# Interface mutations in a minibinder against a DUF4358 domain-containing protein

The target is a DUF4358 domain-containing protein from Candidatus Faecivivens.

Target sequence: MKKTWLAALTAALLLTSCSGNTTKDVDIDALAEQIVQTVAFDDTLEAIDDSMIPMLYDIDGYTDAVLYKGSGATAEEVALFKMESVSDAETACEGAKAHIQSQIDAYESYMPDEVSRLEDAVVRQDGTYVSIVVSADSDAAQKLLDDSF

Starting binder: EEEEEEEENLEEAKKYFEKYKRKAEEILKEGEENEDELDKEELKEKFRELRELLKKFKKGLPGDEEYAKKVRKEEMAIVQELEKFMRRIEER

Modelled complex:
């Protein structure tokens, strides 16, 4: 009972992080650049055209997207998606979580230290937006997204 | 036992990576031959097939860091070639 109640409070806190975007239009290209420039990354990230998303993510139905990926030396990435509706963003966020789990599975056998980075990954929904940030400083990524949404 | 299973998993994984490379080459070749008649939804589905092949490959990767880095570099080189191809298609 007490543990379940505390877990429910934690889930409620996650839901409050979405409240700022119901009327706000966020420039995800600018946000992604800001993340890449200000959050700590061990790899050098490069912008990848969003036409490559079907090859990299199981996420469909976005109206805008921006993607940065590293060289493969780490699992680091920045991917931001804008969906048509909150309901579509809920589905896309589940796709984002599946993507992180797939990356964990892929790195588990040959780069187990990357699994820790992936387990700290920021995956969140803010209204119609879905964010994936795998970095060297998840707290900084989280704060920047809090400030932007 | 465990060694035999690991060798079998790696051999299976290598087959998926070879399929990934071959499929990507086919996409690029077809694009060069039929650029004007390319269907973007069909390309999107082929990219999803490449993603699934890579998933199957990565499940069988050994704990050999040097091998994994080499293959990762080859994987990303193909991603870059497909991106260049897609940029040409979108400019038309």
């Amino acid at each position: 009972m007490k543990k379940t109640w505390l877990a429910a409070l934690t889930a409620a806190l996650l839901l409050t992080s979405c409240s700022g975007n119901t009327t706000k239009d966020v420039d995800i290209d600018a946000l992604a650049e800001q993340i890449v420039q200000t959050v700590a990354f061990d790899d050098t990230l490069e912008a990848i055209d969003d036409s490559m998303i079907p090859m990299l993510y199981d996420i469909d139905g976005y109206t805008d997207a921006v993607l940065y990926k590293g060289s493969g030396a780490t699992a680091e990435e920045v991917a931001l998606f804008k969906m048509e509706s909150v309901s579509d963003a809920e589905t896309a966020c589940e796709g984002a979580k599946a993507h992180i789990q797939s990356q964990i599975d892929a790195y588990e056998s040959y780069m187990p230290d990357e699994v820790s980075r992936l387990e700290d990954a920021v995956v969140r929904q803010d209204g119609t937006y879905v964010s994936i940030v795998v970095s060297a400083d998840s707290d900084a990524a989280q704060k920047l997204l809090d400030d932007s949404f | 036992e465990e060694e035999e299973e690991e060798e079998e998993n790696l051999e299976e994984a290598k087959k998926y990576f070879e399929k990934y490379k071959r499929k990507a080459e086919e996409i690029l070749k077809e694009g060069e031959e039929n650029e004007d008649e390319l269907d973007k939804e069909e390309l999107k589905e082929k990219f999803r097939e490449l993603r699934e092949l890579l998933k199957k490959f990565k499940k069988g990767l050994p704990g050999d860091e040097e091998y994994a880095k080499k293959v990762r570099k080859e994987e990303m080189a193909i991603v870059q070639e497909l991106e260049k191809f897609m940029r040409r298609i979108e400019e038309r």

All structures and binding outcomes here are in silico predictions, not measurements.

## The target surface around Met55 and Asp58

The first candidate carries Arg51Lys, in helix 2 of the binder. Arg51 hydrogen-bonds to the backbone of target Pro54 and Tyr57, lies along target Met55 through Asp58, and forms a salt bridge with Asp58. Given this mutation, the binder is predicted to bind worse than the starting design, which remains the running best. No reliable bound structure emerges. Lysine keeps the charge, but its shorter side chain and single amine probably cannot reproduce the hydrogen bonds of arginine's broad guanidinium group.

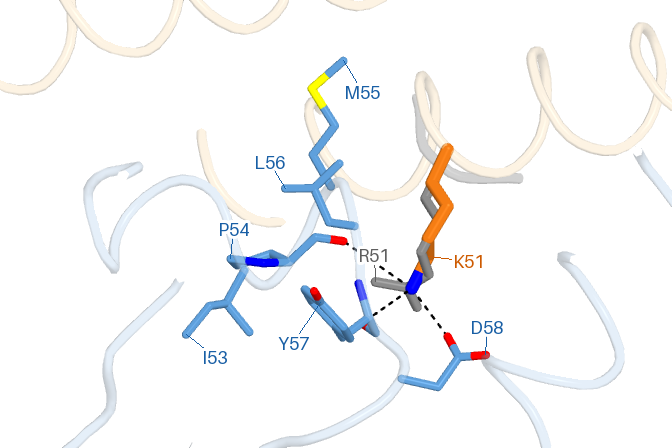
Arg51Lys, with the old side chain in gray, the new one in orange and target residues Ile53 through Asp58 in blue. Here and below, any dashes link polar atoms that lie close in one sampled model; the text counts only contacts that most of the models share.

Arg51Glu replaces the same arginine, the partner of target Asp58, with an acid. The predicted verdict is a severely impaired binder, with no dependable placement on the target. Glutamate cannot donate hydrogen bonds to backbone carbonyls, and it likely repels Asp58 as well.

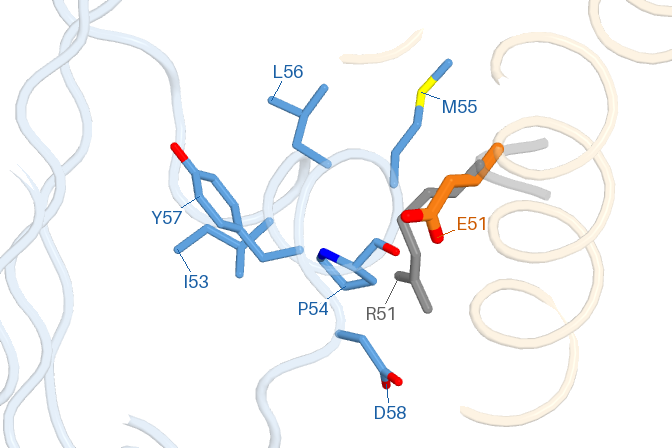
Arg51Glu beside target residues Ile53 through Asp58.

Ala68Met/Leu82Glu alters helix 3, where Ala68 rests on target Tyr110 and Leu82 on target Met52 and Met55. This candidate's affinity is estimated to be far lower than that of the running best. Its position on the target is uncertain. Placing a charge against two methionines is a plausible cause, though crowding by the larger side chain at binder position 68 cannot be excluded.

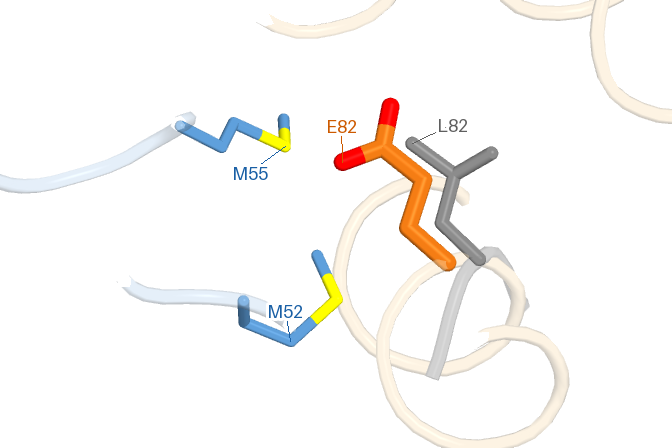
Leu82Glu, overlaid on the earlier design's pose, with target Met52 and Met55.

Arg51Phe/Val79Ala changes two residues that touch target Met55, the arginine also bonding to the target backbone and Asp58. Taken together, the mutations appear in the model to disfavor binding strongly, and no clear binding mode is found. Phenylalanine offers none of arginine's polar bonds and alanine offers less nonpolar surface than valine, so either could contribute.

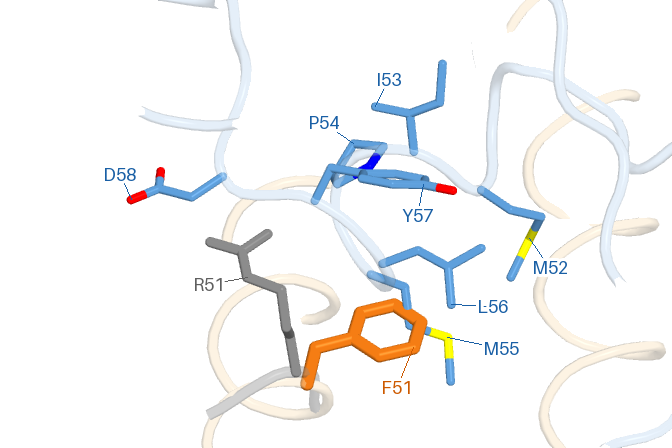
Arg51Phe, overlaid on the earlier design's pose, with target Met52 through Asp58.

## Target Gly72, the nearby tyrosines and the Met55 patch

In the binder, Leu50 touches target Met55, while Arg72 sits against target Gly72 and hydrogen-bonds to target Tyr107. The model suggests that Leu50Lys/Arg72Glu leaves affinity lower than before. Lys50 makes no consistent contact, and Glu72 stays on Gly72 but bonds to target Tyr110 instead. Some contacts appear elsewhere, but binder Tyr20, Phe47 and Arg48 lose their hold on target Met55, Met52 and Asp60, respectively. Thinner nonpolar cover over the methionines may explain the decline, although neither mutation is tested alone.

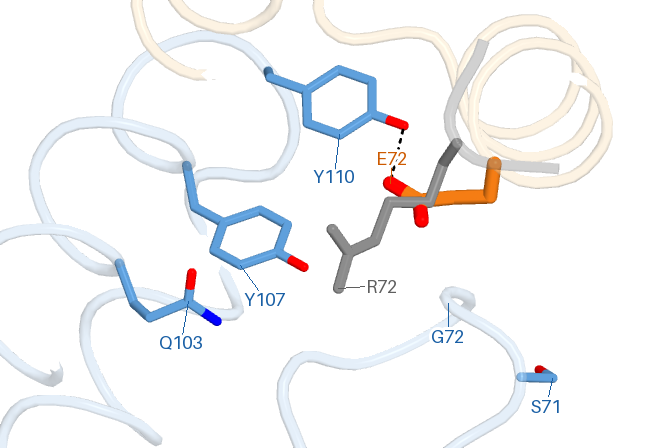
Arg72Glu with target Gly72, Tyr107 and Tyr110.

Phe47Leu/Arg72Asn replaces that same arginine and a phenylalanine that covers target Met52, Pro54 and Met55. With this pair, the binder is expected to bind better, and the candidate becomes the running best. Leu47 keeps the Pro54 and Met55 contacts, while Asn72 hydrogen-bonds to target Tyr110 and the backbone of target Gly72. Elsewhere, binder Met86 reaches target Met52, binder Lys58 reaches Tyr110, and binder Glu90 trades its closeness to the like-charged target Asp49 for contact with target Ser51. A short, neutral amide may suit the exposed backbone at Gly72, but the gain could equally come from Leu47.

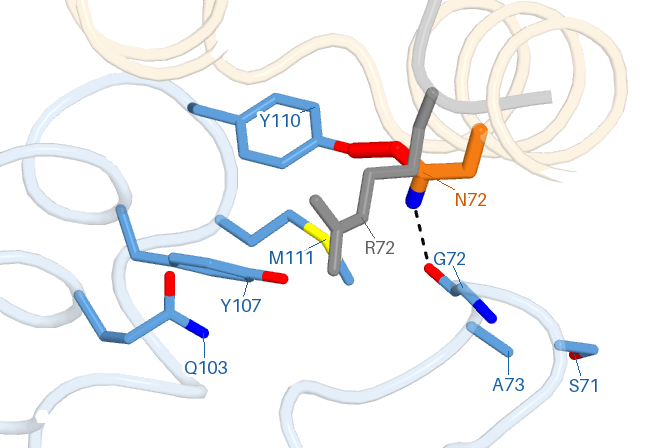
Arg72Asn among target Ser71, Gly72, Tyr107 and Tyr110.

## The target stretch from Ile48 to Asp60

Arg51Leu puts an aliphatic side chain where arginine lies along target Met55 through Asp58 and bonds to the target backbone. The computed verdict is a binder far weaker than the running best. It cannot be placed reliably, which suggests that nonpolar contact is no substitute for the hydrogen bonds.

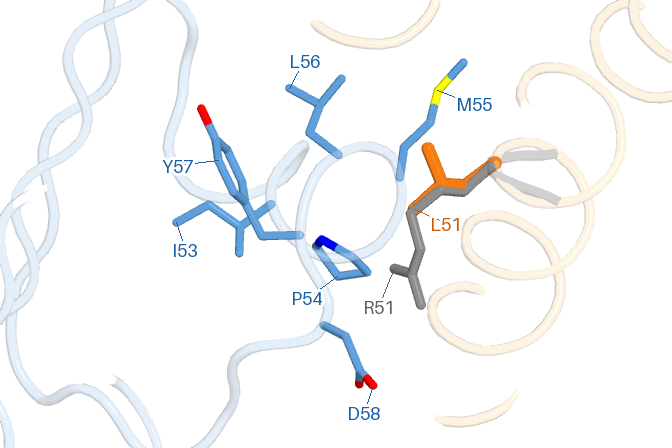
Arg51Leu, overlaid on the earlier design's pose, with target Ile53 through Asp58.

Leu82Gly/Arg87Ile removes a leucine that touches target Met52 and Met55 and an arginine that forms a salt bridge with target Asp49. Affinity is estimated to be close to that of the running best, which is retained. Gly82 only grazes Met52, and Ile87 touches Asp49 without the charge pairing. Binder Val79 picks up target Met52 and Leu56, perhaps offsetting these and other losses. The leucine thus seems dispensable here, so any harm from the earlier Leu82Glu more likely came from the added charge.

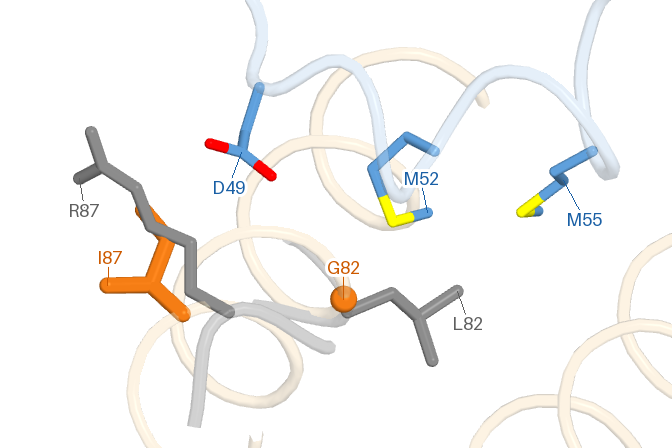
Leu82Gly/Arg87Ile with target Asp49, Met52 and Met55.

Arg48Lys/Arg51Ala changes two arginines in helix 2. Arg48 touches target Pro54 and pairs with target Asp60, while Arg51 bonds to the target backbone. As a pair, the mutations are predicted to disfavor binding. Lys48 keeps Pro54 but not the salt bridge, and Ala51 touches only target Met55. The lost polar bonds are the likely cause, though each mutation's share is unknown.

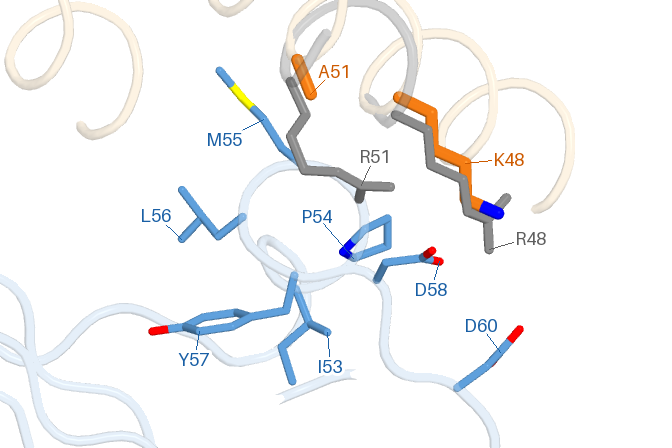
Arg48Lys/Arg51Ala with target Pro54, Met55, Asp58 and Asp60.

Glu83Asp shortens a helix 3 side chain that touches target Ile48, Asp49 and Met52 and hydrogen-bonds to the Asp49 backbone. The model suggests that this leaves affinity higher than before, and the mutation joins the running best. Asp83 keeps the Ile48 contact and the backbone bond, and binder Arg87 gains a bond to the backbone of target Ala47. The shorter acid may let helix 3 settle closer to this target loop, outweighing the loss of the binder loop's hydrogen bonds to target Ser109.

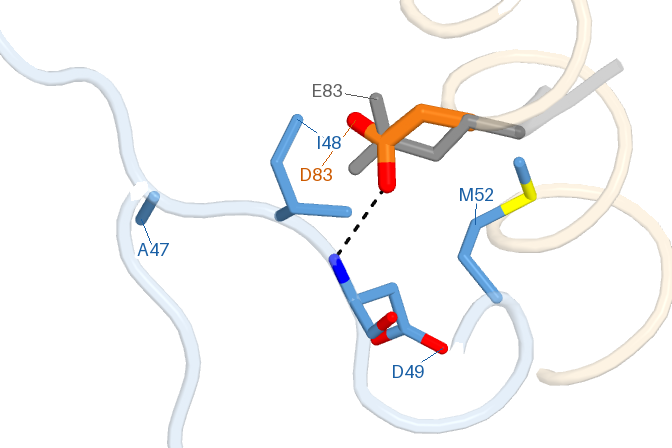
Glu83Asp with target Ala47, Ile48, Asp49 and Met52.

## The target's Gly72 loop, Ile48 and Pro54

Asn72Lys/Gln80Met replaces an asparagine that now simply rests on target Gly72 and a glutamine that skims target Glu46 and Ile48. Given both mutations, the binder is predicted to bind worse. Lys72 lies against target Tyr107 instead, Met80 touches Ile48, and binder Val79 loses target Met55. The new side chains may shift helix 3 away from its better fit, but their effects cannot be separated.

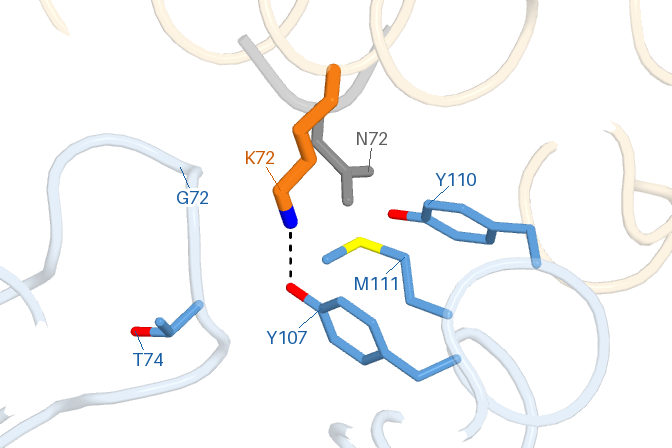
Asn72Lys with target Gly72, Tyr107, Tyr110 and Met111.

Lys44Leu changes a helix 2 residue that leans on target Pro54. The predicted verdict is an equivalent binder, so the mutation is not carried forward. Leu44 touches target Ser51 instead. Binder Arg51 gains contact with Pro54 as binder Leu47 loses it, and binder Arg48 loses its salt bridge to target Asp60. These changes may balance, and that salt bridge seems not to be essential.

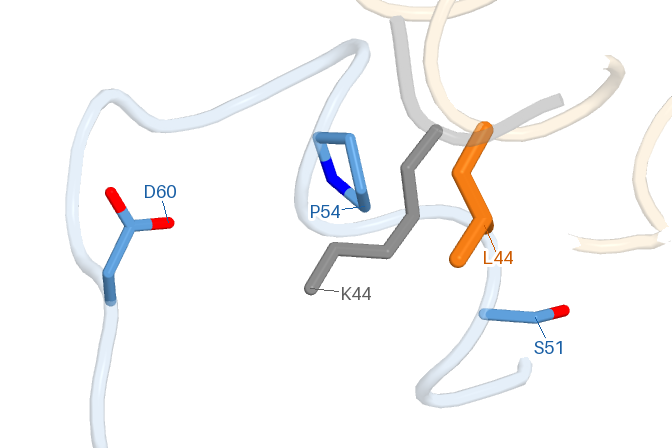
Lys44Leu with target Ser51, Pro54 and Asp60.

Asn72Tyr/Asp83Leu replaces the asparagine on target Gly72 and the aspartate that touches target Ile48 and bonds to the target backbone at Asp49. The estimated affinity falls far below that of the running best, and no trustworthy complex is obtained. Leucine's side chain cannot accept the backbone hydrogen bond, and tyrosine may be too bulky beside Gly72. Either or both could be responsible.

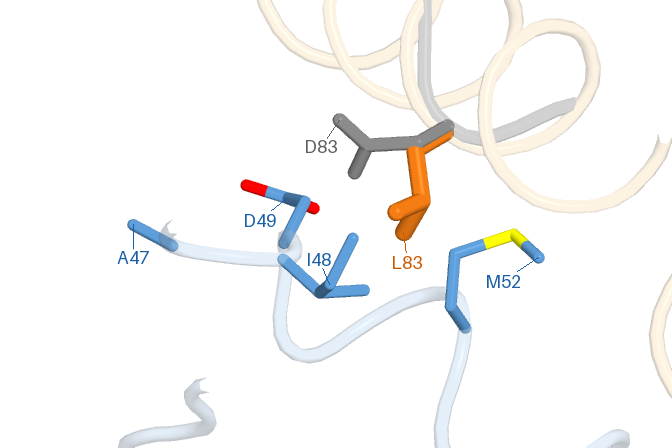
Asp83Leu, overlaid on the earlier design's pose, with target Ala47, Ile48, Asp49 and Met52.

Arg51Gly/Met76Gln removes the arginine bonded to the target backbone and Asp58, along with a methionine lying on target Lys69 and Ser71. In combination, the mutations appear in the model to weaken binding. Gly51 scarcely reaches target Met55, and Gln76 retains only Ser71. Loss of the arginine's bonds probably contributes, in line with its other replacements. The contacts do not explain why the glycine and alanine candidates suffer less than the leucine one.

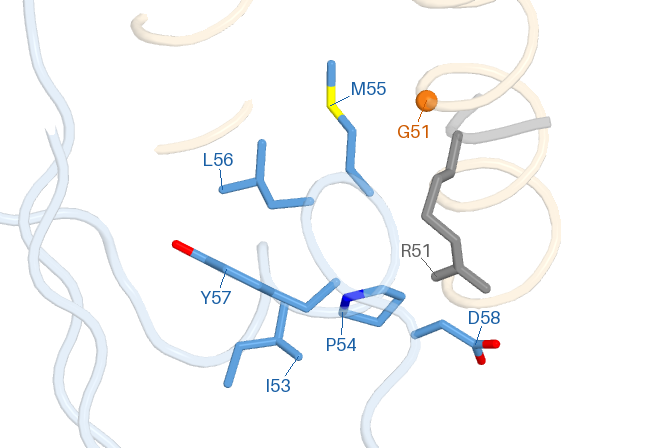
Arg51Gly beside target residues Ile53 through Asp58.

## The edge at target Asp49, Asp50 and Ser51

Glu90Ser changes a residue near the end of helix 3 that touches target Ser51. The model suggests that affinity stays about where it was, and the running best is unchanged. Ser90 just brushes target Asp49. Farther away, the binder regains contacts with target Ser109 and Tyr110, while binder Glu65 approaches the like-charged target Asp113. Simply removing the acid at binder position 90 seems to bring no net benefit.

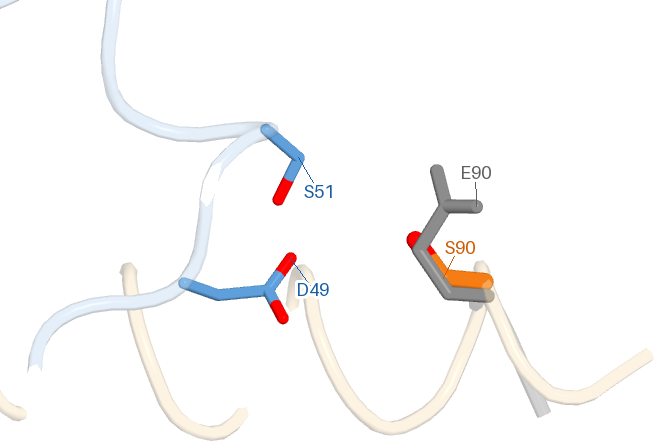
Glu90Ser with target Asp49 and Ser51.

Pro62Lys/Glu90Lys replaces the same glutamate and a loop proline that lightly touches target Ser109 and Tyr110. With these mutations, the binder is expected to bind better, and the candidate becomes the running best. Lys90 forms salt bridges with target Asp49 and Asp50, whereas Lys62 makes only glancing contact with Ser109. Charge pairing at position 90 is the likelier explanation and fits the neutral result for serine, but no candidate isolates either lysine.

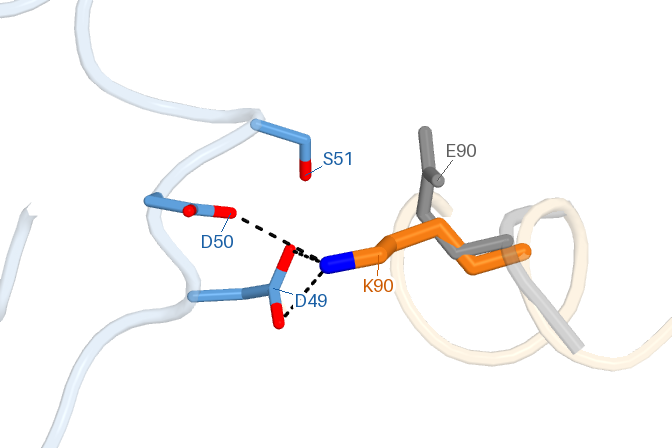
Glu90Lys with target Asp49, Asp50 and Ser51.

## The whole interface

The best design overall carries Phe47Leu/Pro62Lys/Arg72Asn/Glu83Asp/Glu90Lys. It is predicted to bind far better than the starting design, and its interface is modelled with confidence.

Final binder: EEEEEEEENLEEAKKYFEKYKRKAEEILKEGEENEDELDKEELKEKLRELRELLKKFKKGLKGDEEYAKKVNKEEMAIVQELDKFMRRIKER

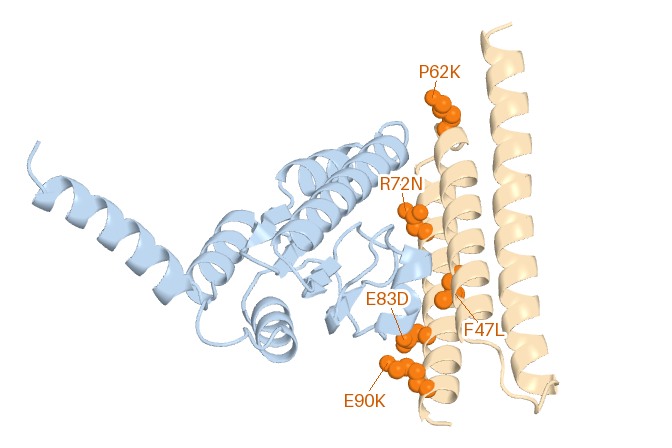
The final complex, with the target in pale blue, the binder in pale orange and the side chains that differ from the start as orange spheres.

The predictions most consistently favor arginine at binder position 51, where it bonds to the backbone of target Pro54 and Tyr57 and pairs with target Asp58. Every candidate that replaces it fares worse, even with lysine. Nearby, they favor nonpolar cover over target Met52, Pro54 and Met55, supplied by binder Tyr20, Leu47, Leu50, Val79, Leu82 and Met86.

Along helix 3, they prefer aspartate to glutamate at position 83, facing the backbone of target Asp49. With less certainty, because the evidence comes from paired mutations, they favor a compact, neutral asparagine at position 72 against target Gly72, and lysine at position 90 opposite target Asp49 and Asp50. Binder positions 44, 82 and 87 tolerate some change.

Besides losing binder Arg51, the changes to avoid appear to be a charge facing the target methionines at binder position 50 or 82, a long or bulky residue at 72, and a nonpolar one at 83. These cautions also rest on predictions for paired mutations.